Designing a nanobody against an Enterococcus SH3b domain

A glycine in a short loop between two strands is the most distinctive residue of this site: having no side chain, it offers a partner only backbone. It belongs to the target, an SH3b domain-containing protein from Enterococcus.

Target sequence: MSKTNTPSRPLLKGENLPNKGTYKFTVATNVRTKPGLGHSVVAVYHSGDTITYIGKVIADGYVWLKYISGSGKVRYVAVV

Starting nanobody: EVQLVESGGGLVQPGGSLTLSCAASGFSLRNLGAAWYRQAPGKKRELVAGITSDGEAYYMDSVKGRFTISRDNAKNSVYLQMNSLRAEDTAVYYCATSYDRGDHEFDVWGQGTLVTVSS

Computed backbone of the complex, before any changes:
Amino acid sequence: MSKTNTPSRPLLKGENLPNKGTYKFTVATNVRTKPGLGHSVVAVYHSGDTITYIGKVIADGYVWLKYISGSGKVRYVAVV
Amino acid sequence: EVQLVESGGGLVQPGGSLTLSCAASGFSLRNLGAAWYRQAPGKKRELVAGITSDGEAYYMDSVKGRFTISRDNAKNSVYLQMNSLRAEDTAVYYCATSYDRGDHEFDVWGQGTLVTVSS
Repeated sequence: MSKTNTPSRPLLKGENLPNKGTYKFTVATNVRTKPGLGHSVVAVYHSGDTITYIGKVIADGYVWLKYISGSGKVRYVAVV
Repeated sequence: EVQLVESGGGLVQPGGSLTLSCAASGFSLRNLGAAWYRQAPGKKRELVAGITSDGEAYYMDSVKGRFTISRDNAKNSVYLQMNSLRAEDTAVYYCATSYDRGDHEFDVWGQGTLVTVSS
């Protein structure tokens, strides 16, 4: 990246995704309450499911997509 | 019996304003989130704006600064104030929620209300 980095590092999967948009799952993916592997899993999406996400964050070596569930809760999924 | 009903659509000139309403019946929107989607002819339905169960609003970039989502739990309703309307805002607008405690997609949808932005 441009901040203090040497010329390049491998991009994380999903780092090039837009900051908001639609994402289609390609594998079963845990839904978590916060970005990071240590946070509670509350649901699972399956391959072929989609979400509309409204943000991205990096944690624990993954890009996490932030979305709002149908019941109005903030949720996170890792791009894998 | 469980329903969302949208209203307030119509014909408006570019730069004009409309307020859409979404009334829930057969269940309470209290402690639920809600969202507005739109579908233009020949296009996929897309998220426009949403509001969390605790009242925090979020917007897609195409409408941010022009649209305002709000809720009135006493009237069991959600609203979309649309200002500075453009031709590309022409679509059928749907409101949506889920009344289970699910963490997935919305599962209660309204019938839609048509907004046409045309000179």

All structures and binding effects here are computed, not measured. Numbering runs sequentially along each chain and follows no antibody scheme. Target residues, such as that glycine, target G70, are always marked as the target's; all others are the binder's. CDR1, CDR2 and CDR3 are the binder's variable loops. Each mutant is built on the best design so far and compared with it, beginning with the starting nanobody, which has no reliably predicted position on the target.

1. Problem: What happens to binding when the binder carries N31G+G102T? Solution: Binding probably improves, and both swaps are carried forward. A definite pose emerges, in which T102 in CDR3 makes backbone-to-backbone hydrogen bonds with target G70 and S71, while G31 in CDR1 grazes target G70, S71 and G72. Threonine is less flexible than glycine and may steady CDR3 for this pairing, though neither swap is tested alone.

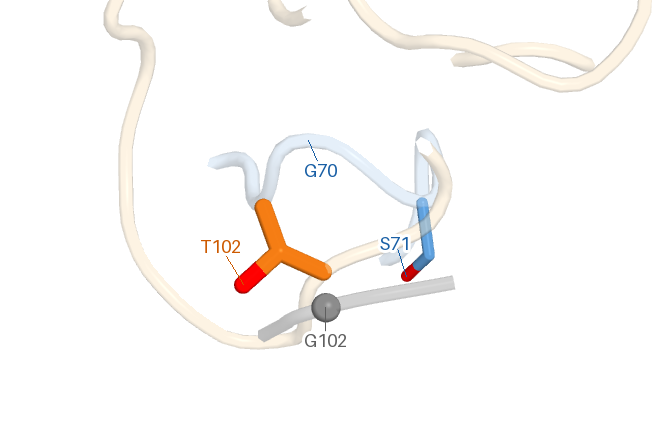
G102T beside target G70 and S71, with the old side chain gray, the new one orange and target residues blue. Throughout, dashed lines are the polar contacts of just the one model drawn; the text goes by what most predictions agree on, which may be fewer bonds.

2. Problem: What does T52H+D54Y+H104Y do to the strength of the complex? Solution: It is predicted to weaken it greatly. Beforehand, T52 in CDR2 rests against target I68, and D54 has no lasting partner. H104 in CDR3 lies against target Y45 and hydrogen-bonds to the backbone of target V44 and G70. The mutant cannot be placed reliably, perhaps because the larger side chains crowd the interface.

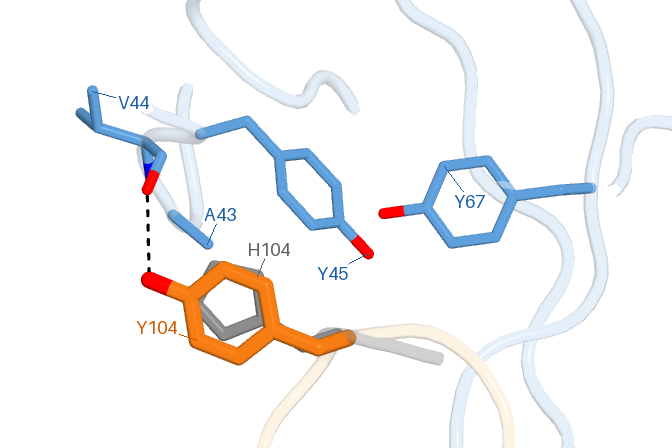
H104Y with target V44, Y45 and Y67.

3. Problem: S98H+H104M: keep or toss? Solution: Toss; predicted binding is far worse, with no dependable pose. The small S98 in CDR3 sits against target G70, where a histidine ring may not fit. Methionine at 104 is also unable to replace histidine's side-chain hydrogen bond to the backbone of target V44. Either change could be responsible.

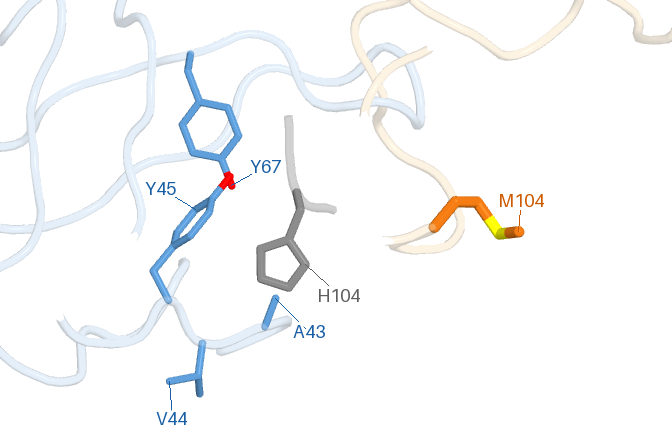
H104M near target V44, Y45 and Y67.

4. Problem: How does binding respond to L32N+T102G+H104R? Solution: It probably deteriorates sharply. L32 in CDR1 only brushes the loop around target G70, whereas T102 and H104 both pair with its backbone. After the swaps, no clear arrangement remains. Restoring glycine at 102 may loosen CDR3, but three simultaneous changes allow no verdict on any one.

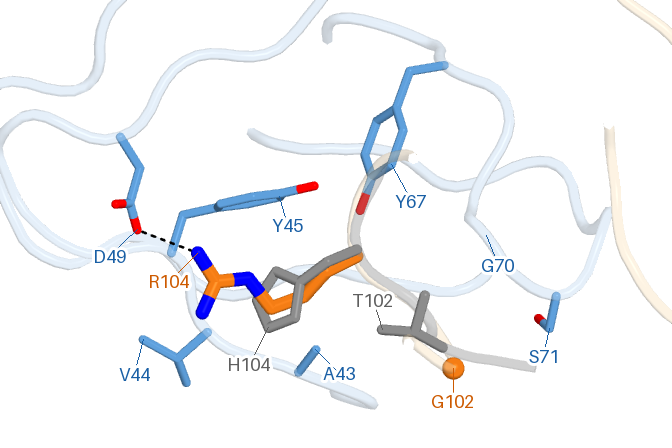
H104R+T102G with target V44, Y45, D49, G70 and S71.

5. Problem: What does G50Y+T52N+D103Q do to the strength of the complex? Solution: It weakens it severely in the model, leaving the pose uncertain. D103 in CDR3 forms a salt bridge with target R75, hydrogen-bonds to target S71 and Y67, and touches target V42. Neutral glutamine cannot keep the charge pairing. In CDR2, G50 and T52 lie by target I68, where a new tyrosine may also be too bulky.

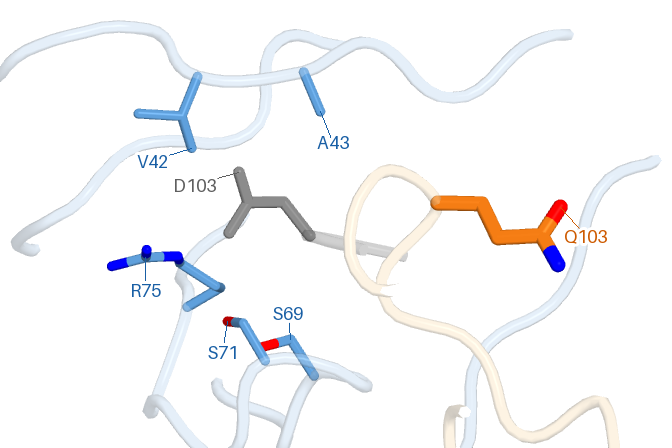
D103Q among target V42, S71 and R75.

6. Problem: G33K+T52L+Y59I: keep or toss? Solution: Toss; binding is expected to worsen greatly, and the binder finds no settled position. G33 in CDR1 bonds backbone to backbone with target G70, a close approach that lysine could obstruct. The other swaps alter T52, against target I68, and Y59, in faint contact with target K20, so the cause is not isolated.

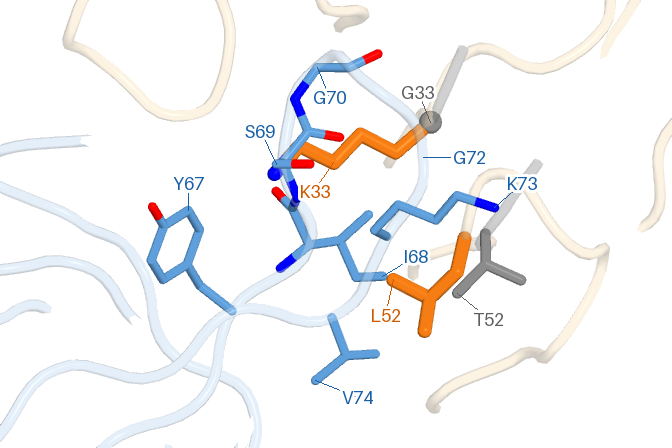
G33K+T52L beside target I68, G70 and V74.

7. Problem: What happens to binding with G33S+T52S+T102P? Solution: It probably falls steeply, and no convincing complex is found. G33 and T102 both hold the target loop through their backbones. Proline lacks an amide hydrogen and restricts the chain's shape, so it could spoil the pairing with target G70 and S71. The serines add bulk at 33 and remove a methyl group near target I68, which may also matter.

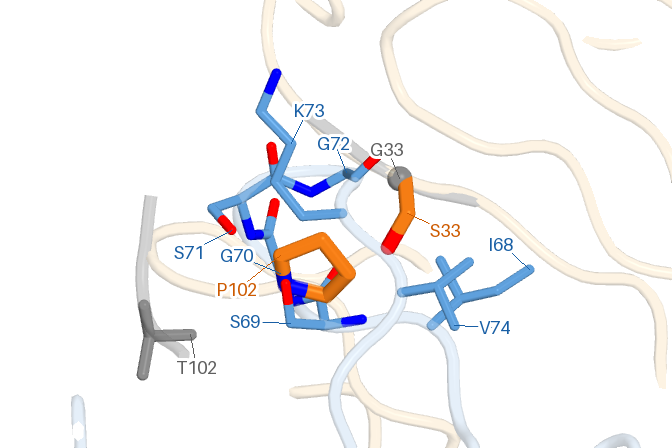
T102P+G33S with target S69, G70, S71 and G72.

8. Problem: How does D103E+F106S affect the strength of the complex? Solution: The computed complex is much weaker and has no well-defined geometry. Glutamate keeps the charge that D103 presents to target R75, but its extra carbon may misplace it. Serine removes the CDR3 ring that F106 lays over target I68 and G70. Lost packing and altered reach are both plausible causes.

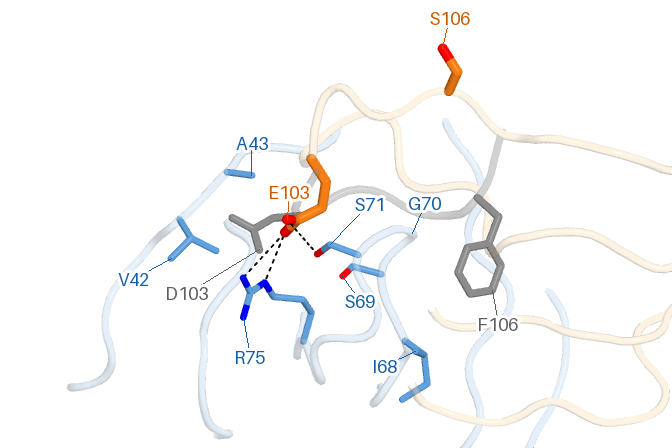
D103E+F106S near target I68, G70, S71 and R75.

9. Problem: S53N+R101W: keep or toss? Solution: Toss; modelled binding drops a long way, with no trustworthy pose. S53 in CDR2 fits against target G72 and hydrogen-bonds to it through both backbone and side chain, a short-range arrangement that asparagine may be too long to copy. R101 in CDR3 leans on target S71, where a rigid tryptophan could be awkward.

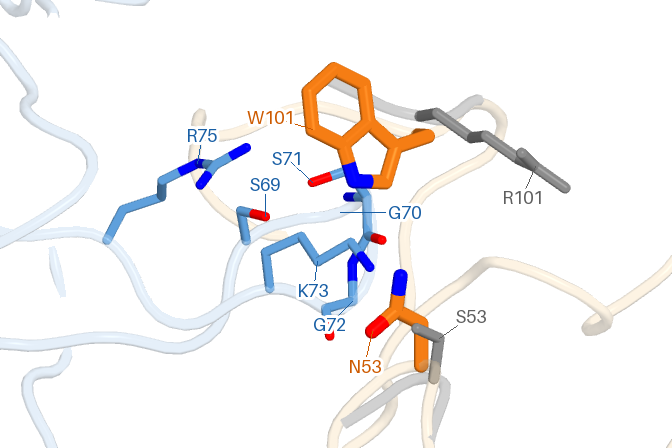
S53N+R101W beside target S71, G72 and K73.

10. Problem: What happens to binding when the binder carries T102P+F106Y? Solution: It probably deteriorates badly, and the binder's placement becomes unclear. Proline again threatens the backbone bonds from 102 to target G70 and S71. Tyrosine preserves the ring at 106 but adds a polar hydroxyl near the nonpolar target I68. Both proline mutants fare poorly, which is suggestive, although each carries other swaps.

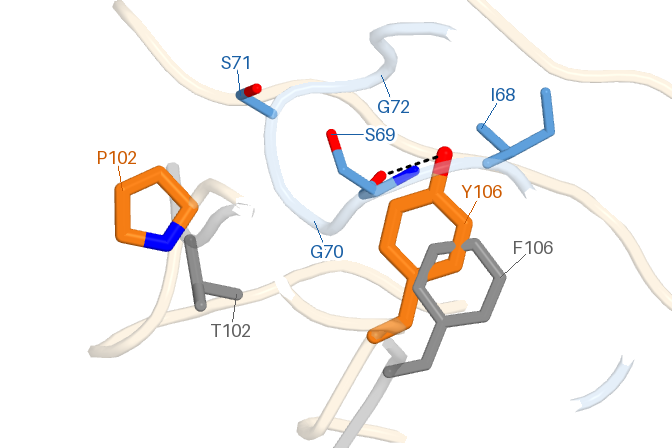
F106Y+T102P with target I68, G70 and S71.

11. Problem: What does Y58K+H104D do to the strength of the complex? Solution: A large weakening is predicted, without a reliable pose. Y58 in CDR2 covers target I54 and V74, a hydrophobic patch likely to suit a ring better than a charged lysine. Aspartate at 104 cannot donate histidine's hydrogen bond to the backbone of target V44, and it offers less surface to target Y45.

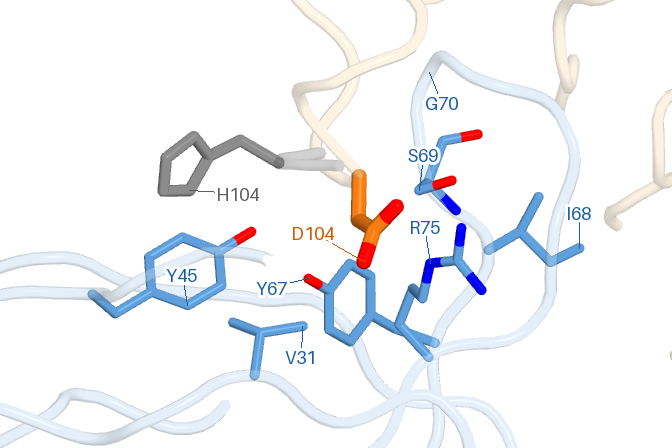
H104D near target Y45, Y67 and G70.

12. Problem: I51N+T52K: keep or toss? Solution: Toss; expected binding is far poorer, and the model cannot place the mutant with confidence. The binder's I51 skims target I68, while its T52 presses against that residue. Lysine may bring unwelcome length and charge to this nonpolar spot. Position 51 usually faces a nanobody's core, so asparagine might also unsettle CDR2.

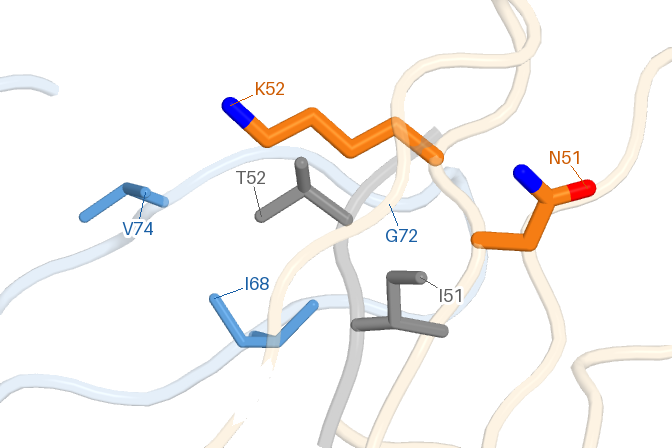
T52K+I51N beside target I68, G72 and V74.

13. Problem: How does binding respond to G33N+D103Q? Solution: It probably worsens greatly, with no definite pose left. G33 gains a side chain where its backbone meets target G70, and D103 loses the charge that pairs with target R75. This agrees with the earlier mutants at both positions, without showing which change costs more.

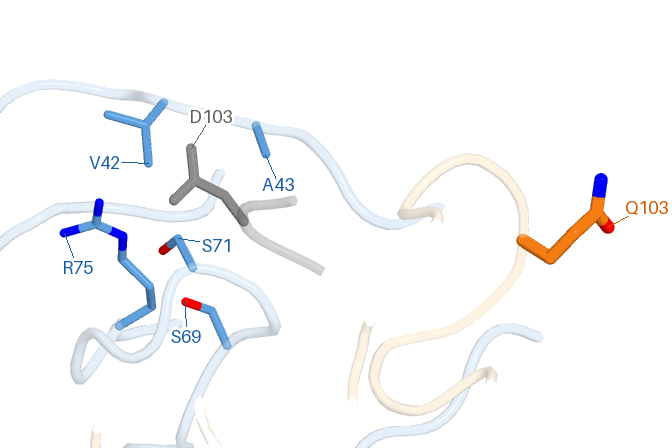
D103Q with target V42, S69, S71 and R75.

14. Problem: What does H104K+E105Q do to the strength of the complex? Solution: It is predicted to strengthen it greatly, and both swaps join the best design so far. K104 retains histidine's contacts with target V44, Y45 and G70. Its CDR3 neighbour Q105 keeps glutamate's contacts with target Y45, I51 and T52. It also gains packing against target Y67 and hydrogen bonds to the side chain of target T52 and the backbone of target I68. An amide can both donate and accept hydrogen bonds, whereas a carboxylate only accepts, which may explain the richer network. The contacts point toward Q105, but a contribution from lysine cannot be excluded.

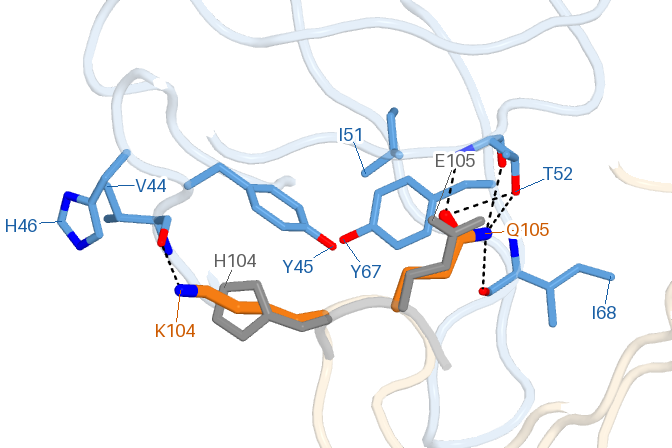
E105Q+H104K among target V44, Y45, T52, Y67 and I68.

15. Problem: S98T+D103W+Q105L: keep or toss? Solution: Toss; computed binding is much worse, and the pose is no longer clear. Leucine cannot make the side-chain hydrogen bonds from Q105 to target T52 and I68, and tryptophan cannot form the salt bridge to target R75. Threonine also adds bulk beside target G70. Losing those polar partnerships is a likely cause.

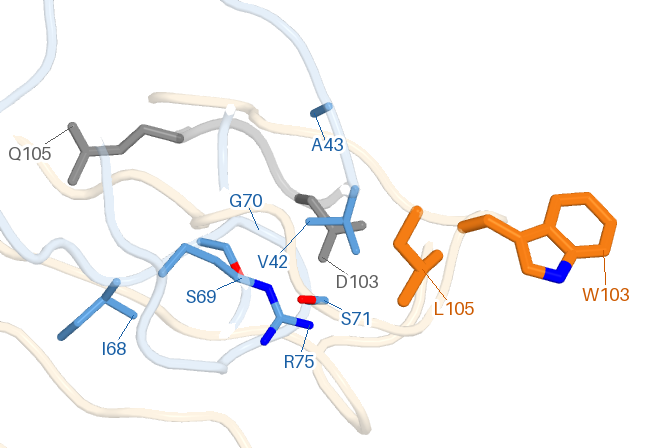
Q105L+D103W near target V42, I68 and R75.

16. Problem: What happens to binding with G31S+R101G+K104R? Solution: Binding probably improves, and all three swaps are carried forward. R104 keeps lysine's contacts and adds a salt bridge to target D49, plausibly because arginine's broad charged tip can reach it and the backbone of target V44 together. S31 stays marginal, and G101 only grazes the target loop where R101 leaned on target S71. Elsewhere, Y58 gains contact with target K66, and T102 gives up one hydrogen bond to target S71. The salt bridge is an attractive explanation, though it is not tested alone. Arginine also appears at 104 in mutant 4, so that loss probably reflects the different residues accompanying it.

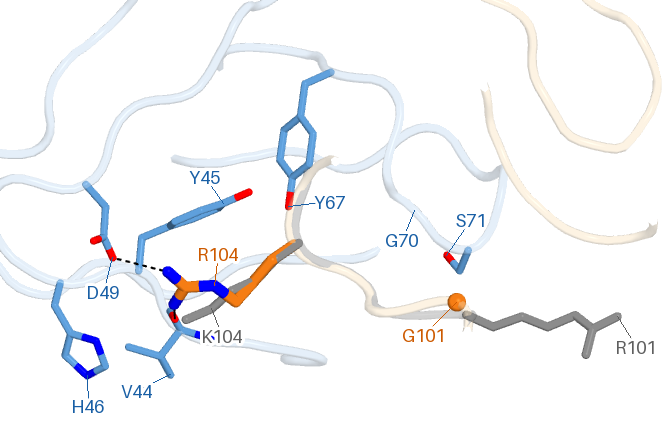
K104R+R101G with target V44, Y45, D49 and S71.

17. Problem: How does T52R+Y59D affect the strength of the complex? Solution: The modelled complex is far weaker, with no dependable pose. At this stage the binder's T52 only brushes target G72 and V74, and Y59 just reaches target K20. Such light contacts do not explain so large a loss, although arginine may simply lack room at 52.

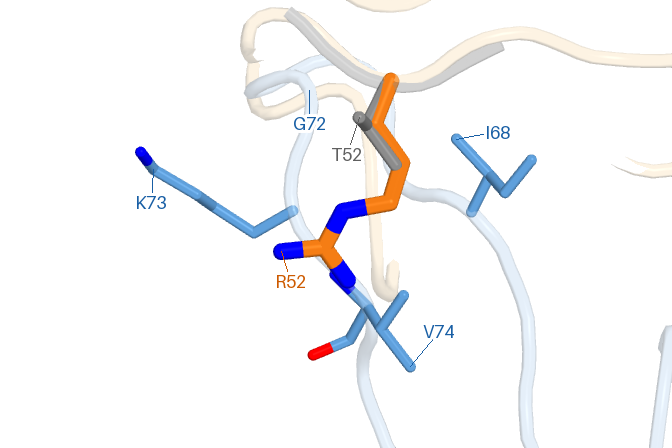
T52R beside target I68, G72, K73 and V74.

18. Problem: L32Q+Q105F: keep or toss? Solution: Toss; predicted binding worsens greatly, although a pose survives. Q32 skims the target loop just as leucine does. F105 keeps the backbone hydrogen bond to target Y45 and settles against target Y45 and D49, but loses glutamine's bonds to target T52 and I68. Framework residue Y37 also parts from target T52, and R104 loses its bond to target V44. New contacts from the binder's T52 to target I68 and from G101 to target S71 apparently do not compensate.

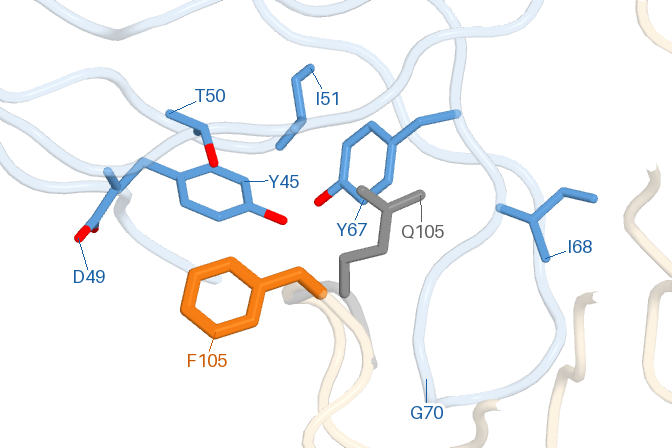
Q105F with target Y45, D49, Y67 and I68.

The best design overall is mutant 16, which is predicted to bind far better than the starting nanobody and differs from it by N31S+R101G+G102T+H104R+E105Q.

Final sequence: EVQLVESGGGLVQPGGSLTLSCAASGFSLRSLGAAWYRQAPGKKRELVAGITSDGEAYYMDSVKGRFTISRDNAKNSVYLQMNSLRAEDTAVYYCATSYDGTDRQFDVWGQGTLVTVSS

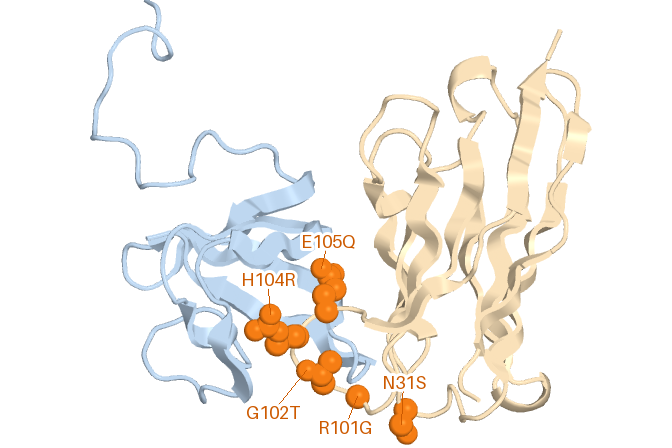
The whole final complex, with the target pale blue, the binder pale orange and the side chains that differ from the start as orange spheres.

What does this target want from a binder? The predictions favor close backbone pairing with target G70, S71 and G72, supplied by G33, S53, T102 and R104. Small residues at 33, 53 and 98, with threonine at 102, appear to suit that approach.

They also favor a precise polar run in CDR3: aspartate at 103 for target R75 and S71, arginine at 104 for target D49 and the backbone of target V44, and glutamine at 105 for target T52 and the backbone of target I68. Around this run, aromatic rings provide packing, with F106 on target I68 and G70, and Y58 on target I54, K66, I68 and V74. The framework contributes too, as Y37 and L47 meet target T52, while M60 and the acidic D61 meet target K20.

The predictions argue against added bulk at binder positions 33, 52, 53 and 98, proline or glycine at 102, replacing the aspartate at 103, hydrophobic residues at 105, and removing the rings at 58 and 106. Because every mutant combines swaps, these warnings describe patterns across designs and do not establish the effect of any single change.